Designing a minibinder against a folate pathway pyrophosphokinase

An arginine on an exposed β-strand marked this site on the Prevotellaceae enzyme 2-amino-4-hydroxy-6-hydroxymethyldihydropteridine pyrophosphokinase. A 63-residue minibinder was modelled against it. All structures and binding effects described here came from computation, and none was measured.

Target sequence: MKKCFIGLGSNERTAAQLLAAQSDLRRSFPGIVFSRLVRTAPVGFDSPRMFYNQVACFTTPLTASQVRECLKKIERDHGRTPDDKARGIVKIDIDLLCYDGEVLKPQDWQRGDVREGVAELASS

Starting binder: RRRYNIHLIIYQDGDDLTPEGFRLRYEDGDPPVYVEADDLSALPEDDRRPVEAFEAEFREELA

The two are predicted to dock like this:
Amino acid sequence: MKKCFIGLGSNERTAAQLLAAQSDLRRSFPGIVFSRLVRTAPVGFDSPRMFYNQVACFTTPLTASQVRECLKKIERDHGRTPDDKARGIVKIDIDLLCYDGEVLKPQDWQRGDVREGVAELASS
Amino acid sequence: RRRYNIHLIIYQDGDDLTPEGFRLRYEDGDPPVYVEADDLSALPEDDRRPVEAFEAEFREELA
């Protein structure tokens, strides 16, 4: 069994699509656990970015490629269409951050909110 | 007039979302500096109004 950490993000003001994606993730990875959700806003500057961020972890017999394909399908089911991608719109973004101890997304892995989410899940 | 990100920490119980606290990520340093708070009175005075507005916006979006 391989331990995985994933990051969830949404660039919508409501959490609706992120919550719907969580339901799909629970079906695909029944033992998945989610960190607390973080909603962010810039003050004093303009910044395009995700409004919601969350970390989750689970174990799986799947390979990293199989996990990524499952995550991509869930992204597509929650409104990431080819048209949205061409326009730079990301309604739900789900990334495999760490697979069986191997960090796959080092820049994301070092973000403070990700590190705190990972620590929260590791202590549970 | 500092530049920063408000991080609203949200507890999730199913579909119920409840604010639990705040974290401010100041962008004027390298590395960025975090200040944590579990209520508004613990925040730096100059940051209280923007955080109040952000929390109120979130609660309206839940309604």
């Amino acid at each position: 069994m391989k331990k995985c950490f994933i990051g969830l993000g949404s660039n919508e003001r409501t959490a609706a699509q992120l919550l719907a994606a969580q339901s799909d993730l629970r079906r695909s990875f029944p033992g998945i656990v989610f960190s607390r959700l973080v909603r962010t806003a810039p003050v004093g500057f303009d910044s395009p970015r995700m409004f919601y961020n969350q970390v989750a972890c689970f174990t799986t017999p799947l390979t990293a490629s199989q996990v990524r394909e499952c995550l991509k399908k869930i992204e597509r089911d929650h409104g990431r269409t080819p048209d949205d991608k061409a326009r730079g719109i990301v309604k739900i973004d789900i990334d495999l951050l760490c697979y069986d101890g191997e960090v796959l997304k080092p820049q994301d892995w070092q973000r403070g909110d990700v590190r705190e989410g990972v620590a929260e899940l590791a202590s549970s | 007039r500092r530049r920063y990100n408000i991080h609203l920490i949200i507890y999730q119980d199913g579909d119920d979302l409840t604010p639990e606290g705040f974290r401010l990520r100041y962008e004027d340093g390298d590395p960025p500096v975090y200040v944590e708070a579990d209520d508004l009175s613990a925040l730096p005075e100059d940051d209280r109004r923007p955080v109040e507005a952000f929390e109120a916006e979130f609660r309206e979006e839940l309604a």

The binder's first strand paired with the target's strand, with Y4, I6, L8 and I10 making backbone hydrogen bonds to target V43, A41, R39 and L37, respectively. The binder's helix lay over that arginine, R39, while its sheet reached toward target E116. Each variant was made from the template, meaning the best design so far, and compared with it. All mutations were in the binder.

Variant 1. N5F with I10W was predicted to be deleterious. F5 settled against target T40 and P42, and W10 kept the backbone bond to L37 while reaching R39. However, binder R3 lost touch with target G44, I9 with V38, and E27 with F45. The added bulk may have shifted the binder, and the starting design remained the template.

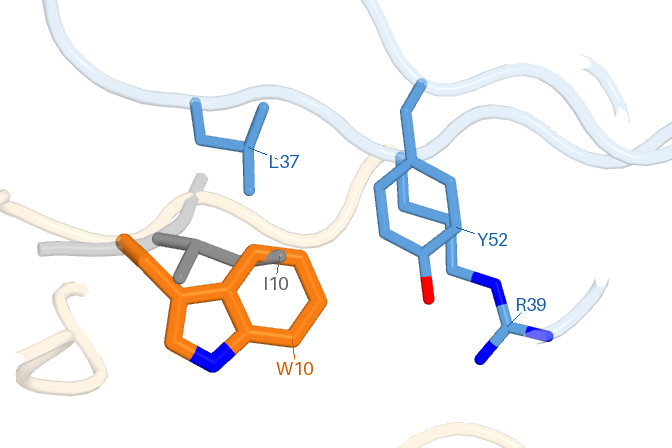
I10W near target L37, R39 and Y52, with the old side chain gray, the new one orange and target residues blue. Only one of the repeated predictions is pictured each time, with dashes for its possible hydrogen bonds; the text follows the consensus of the predictions, so the two can differ.

Variant 2. Together, R2W, Y4V and F54W were expected to reduce affinity sharply. The complex could no longer be modelled with confidence. Y4 had rested on target V43 and F54 on R39, T40 and A41, whereas R2 had been peripheral. Shrinking Y4 or enlarging F54 could have spoiled the fit, but their effects could not be separated.

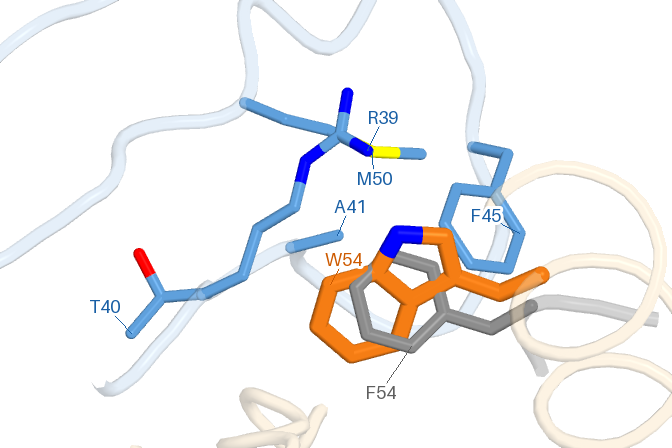
F54W beside target R39, T40 and A41.

Variant 3. I6V plus I10E was predicted to be neutral, leaving the template unchanged. The shorter V6 no longer reached target V43, E10 still lay against L37, and the backbone bonds at both positions survived. Position 10 apparently did not have to be hydrophobic, perhaps because target R39 was near enough to make an acid welcome.

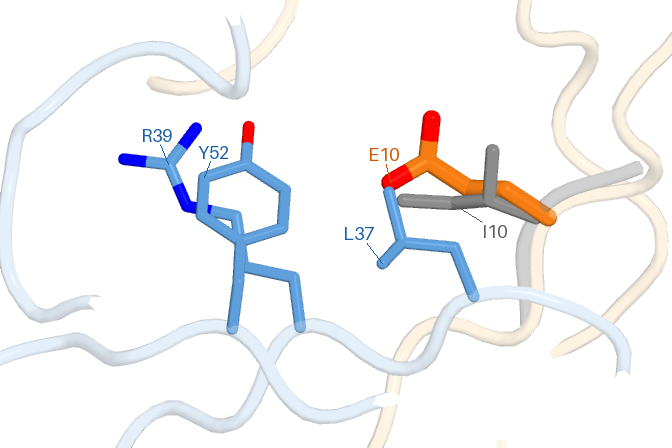
I10E with target L37, R39 and Y52.

Variant 4. On its own, I10K was predicted to impair binding severely. Isoleucine had paired with and packed against target L37, but lysine left no reliable model of the complex. Since glutamate had been tolerated here, repulsion from target R39 was a plausible cause.

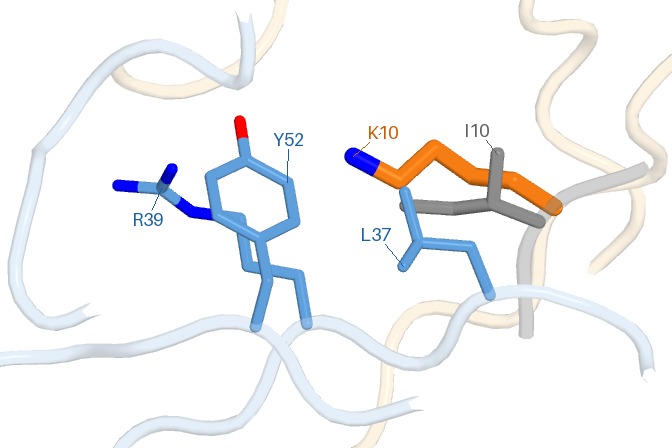
I10K with target L37, R39 and Y52.

Variant 5. The combination of E27D, Y34R and F54H was expected to enhance affinity greatly. Y34 had only grazed target G112 and D113, whereas R34 formed a salt bridge with E116. H54 preserved the phenylalanine's packing on target R39, T40 and A41 and added a hydrogen bond to R39, while D27 gave up contact with F45. The new polar pairings probably helped, though no mutation was tested alone. All three entered the template.

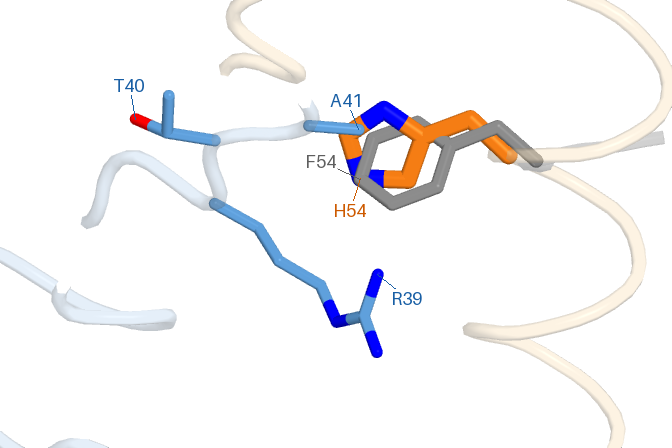
F54H against target R39, T40 and A41.

Variant 6. R23Q was predicted to be beneficial and was carried forward. It exchanged a salt bridge with target E116 for a hydrogen bond, and binder E61 lost its bridge to R39. With binder R25 and R34 also near E116, a neutral glutamine may have relieved crowding among positive charges.

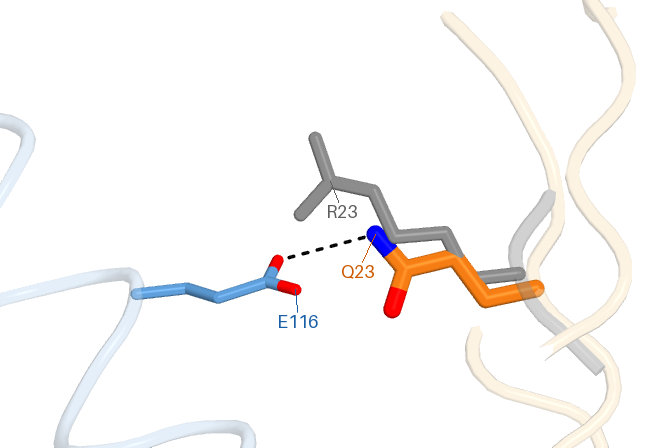
R23Q beside target E116.

Variant 7. D27M was expected to leave affinity about the same. Methionine reached target F45, which aspartate had not, but this hydrophobic contact at the rim seemed to count for little. The template kept D27.

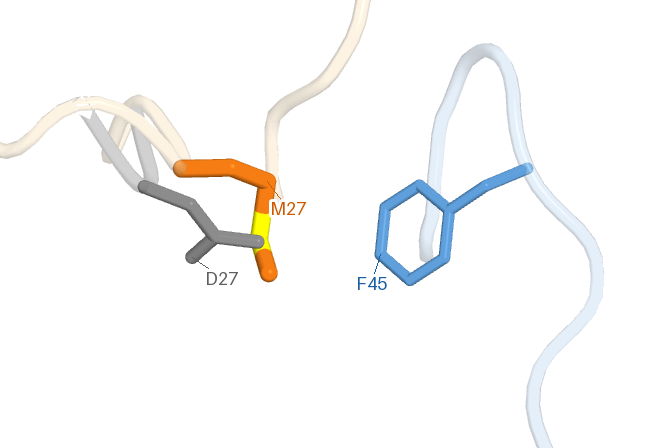
D27M next to target F45.

Variant 8. R25V and E61A were jointly predicted to be strongly deleterious, and both were dropped. R25 had packed against target G112 and formed a salt bridge with E116, and valine did neither. A61 still touched target T14 but not R13, and binder H54 lost its hydrogen bond to R39. Losing R25's charge pairing was a likely cost, although the variant did not isolate it.

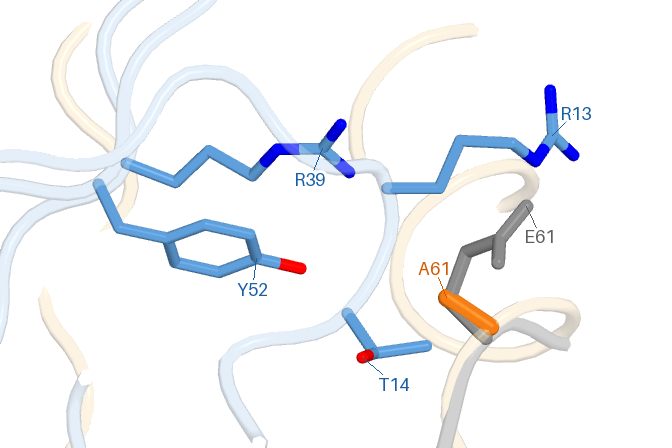
E61A among target R13, T14, R39 and Y52.

Variant 9. A neutral result was predicted for R1M, Y11R and E57A, so none was kept. Neither M1 nor R11 held a lasting contact, and the residues they replaced had done little more. A57 gave up salt bridges to target R13 and R39, but binder E61 regained its bridge to R39 and may have compensated.

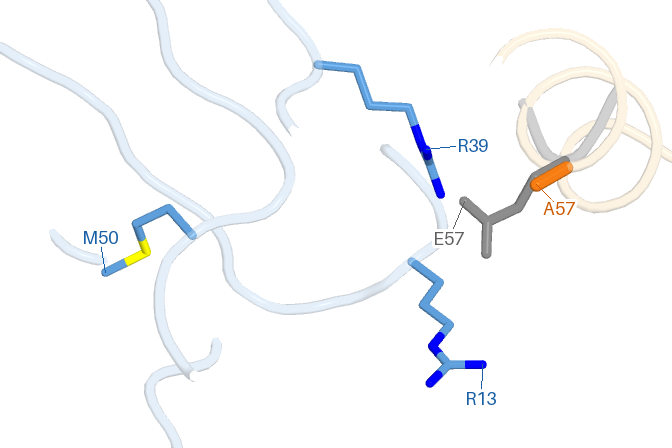
E57A near target R13, R39 and M50.

Variant 10. G21S with D47E was predicted to improve binding, and both joined the template. Neither position steadily touched the target before or after. Elsewhere, binder Y11 packed against target R36 and E61 bridged to R39. The contacts did not explain how the mutations helped, though serine generally suits a strand better than glycine does.

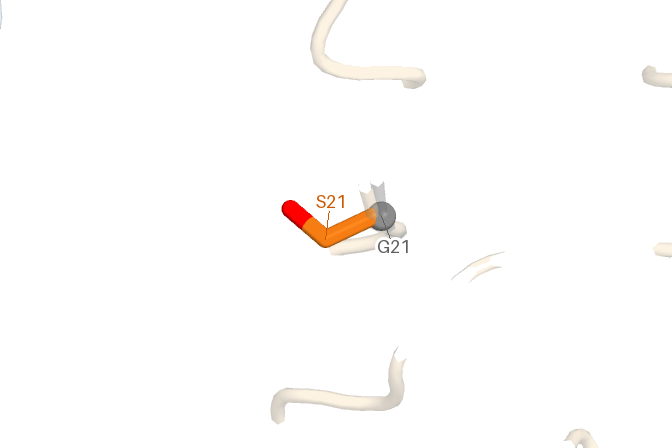
G21S, with no target residue close enough to be drawn.

Variant 11. Combining R3I, Y11I and E57P was expected to reduce affinity substantially. I3 touched target V43 instead of G44 and F45, I11 largely withdrew from R36, and P57 lost the salt bridge to R39. Binder Y4, H7 and R25 also shed packing contacts. Proline may have distorted the helix, but any of the three could have contributed.

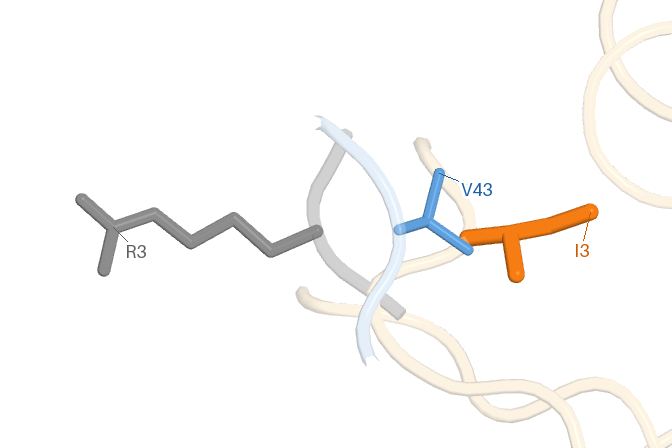
R3I near target V43, with the old binder laid onto the new pose.

Variant 12. E57A alone was predicted to be neutral and was not adopted. The salt bridge to target R39 disappeared, and alanine only brushed that residue. The bridge thus seemed dispensable, perhaps because binder H54 and E61 still engaged R39.

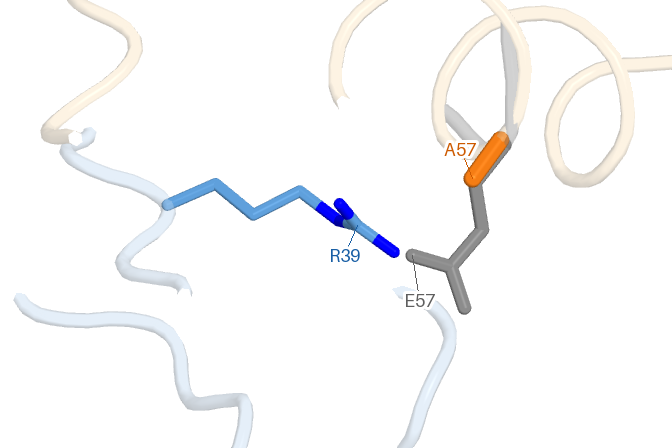
E57A beside target R39.

Variant 13. L17G, R34F and E61I together were predicted to impair binding drastically. No trustworthy bound arrangement emerged. L17 had packed against target L19 and L37, R34 had paired with E116, and E61 with R13 and R39. The mutations removed hydrophobic and charged partners at once, so the cause remained unresolved.

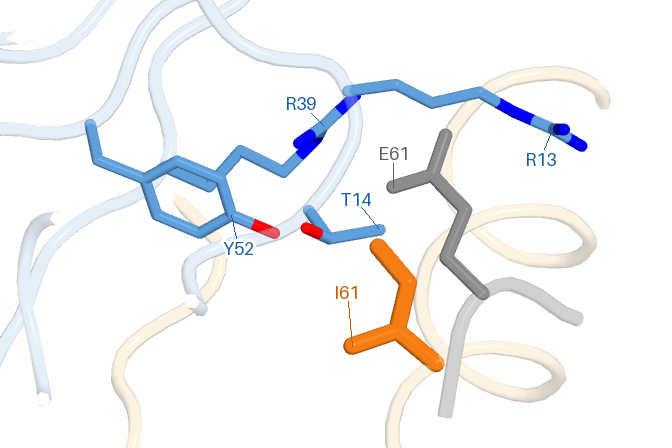
E61I among target R13, T14, R39 and Y52.

Variant 14. Little change in affinity was expected from N5R, and the template retained N5. Arginine extended the contact from target T40 to P42 and F45, and binder H7 gained a hydrogen bond to T40. As with D27M, reaching F45 brought no predicted advantage.

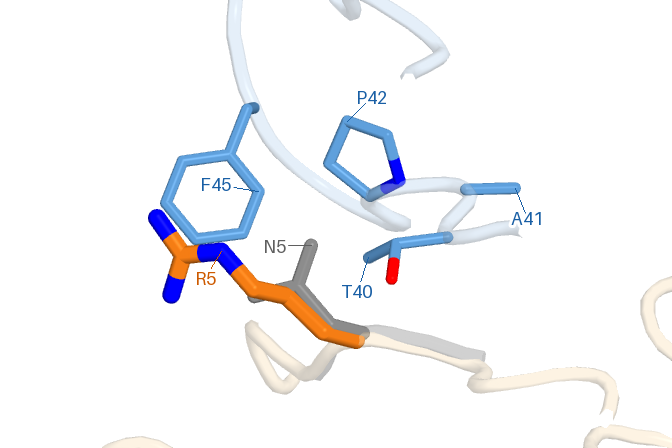
N5R alongside target T40, A41, P42 and F45.

Variant 15. I10L with E61S was predicted to be neutral, so the template stood. Leucine reproduced isoleucine's backbone bond and packing with target L37. S61 touched T14 but gave up salt bridges to R13 and R39. This suggested that E61 was replaceable, and pointed toward R25V as the costlier mutation in variant 8.

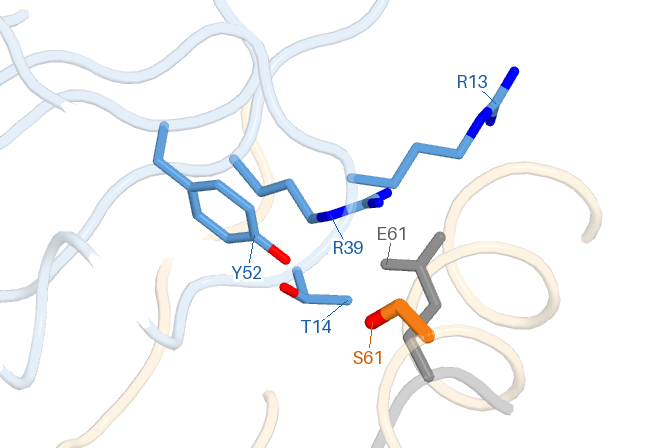
E61S among target R13, T14, R39 and Y52.

Variant 16. A large loss of affinity was predicted for I10Y plus F58Y. Y10 still engaged target L37 and Y58 still lay on R39, but binder H54 lost its hydrogen bond to R39, and I9 and Y11 slipped from V38 and R36. As with I10W, a large ring at position 10 may have crowded the interface, though neither aromatic was tested alone.

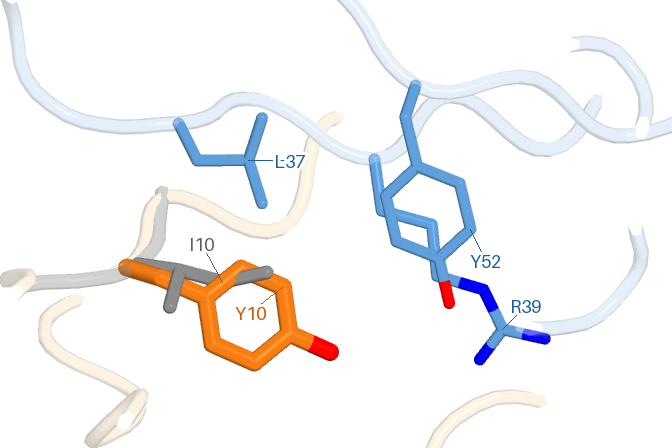
I10Y with target L37, R39 and Y52.

Variant 17. I9R was predicted to be highly deleterious. Isoleucine had packed against target R36 and V38. Arginine formed salt bridges with target E116 and E120, but it lost that packing, placed a positive charge beside R36, and cost binder Q23 its hydrogen bond to E116. The new bridges apparently could not make up for this disruption.

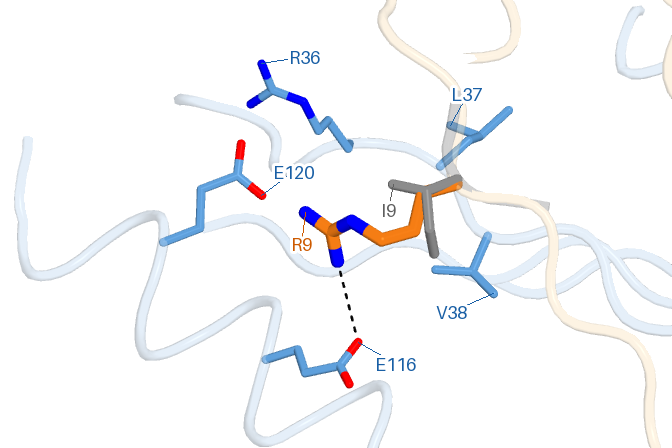
I9R amid target R36, V38, E116 and E120.

Variant 18. Y4M, H7L and L17E were together expected to reduce affinity greatly, and the binder's placement became uncertain. Y4 had covered target V43, H7 had contacted V38, T40 and D113, and L17 had rested on L19 and L37. A charge against those leucines was probably unfavorable, but the other mutations may have mattered too.

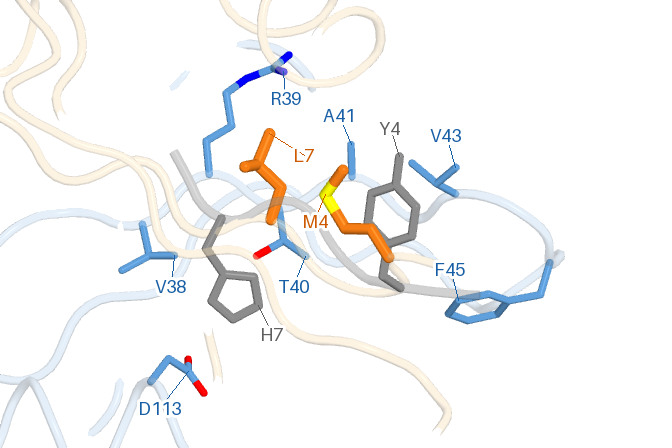
H7L and Y4M near target V38, T40, V43 and D113, with the variant laid onto the earlier design's pose.

The best design overall was variant 10, which carried G21S, R23Q, E27D, Y34R, D47E and F54H. It had a confidently modelled interface and was predicted to bind far better than the starting design.

Final binder: RRRYNIHLIIYQDGDDLTPESFQLRYDDGDPPVRVEADDLSALPEDERRPVEAHEAEFREELA

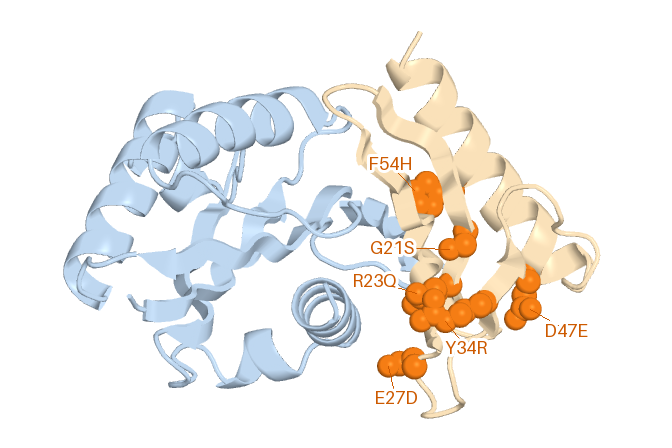
The final complex, with the target pale blue, the binder pale orange and side chains that differ from the start as orange spheres.

The predictions favored a binder that paired its backbone with the target strand from L37 to V43, through positions 4, 6, 8 and 10. Isoleucine suited position 9, over target V38. Position 10 accepted isoleucine, leucine or glutamate, while lysine, and variants with large aromatics there, fared poorly. Y4 against target V43 and L17 against L19 and L37 looked worth preserving, although they were only ever changed alongside other residues.

Around target E116, the favored arrangement was arginine at binder positions 25 and 34 with a neutral glutamine at 23. Over target R39, it was a histidine at 54 that could both pack and hydrogen bond, with F58 alongside. The acids at 57 and 61 each appeared replaceable, and extra contact with target F45 offered no predicted gain. Above all, the predictions argued against adding positive charge at binder positions 9 and 10, next to the target's own R36 and R39.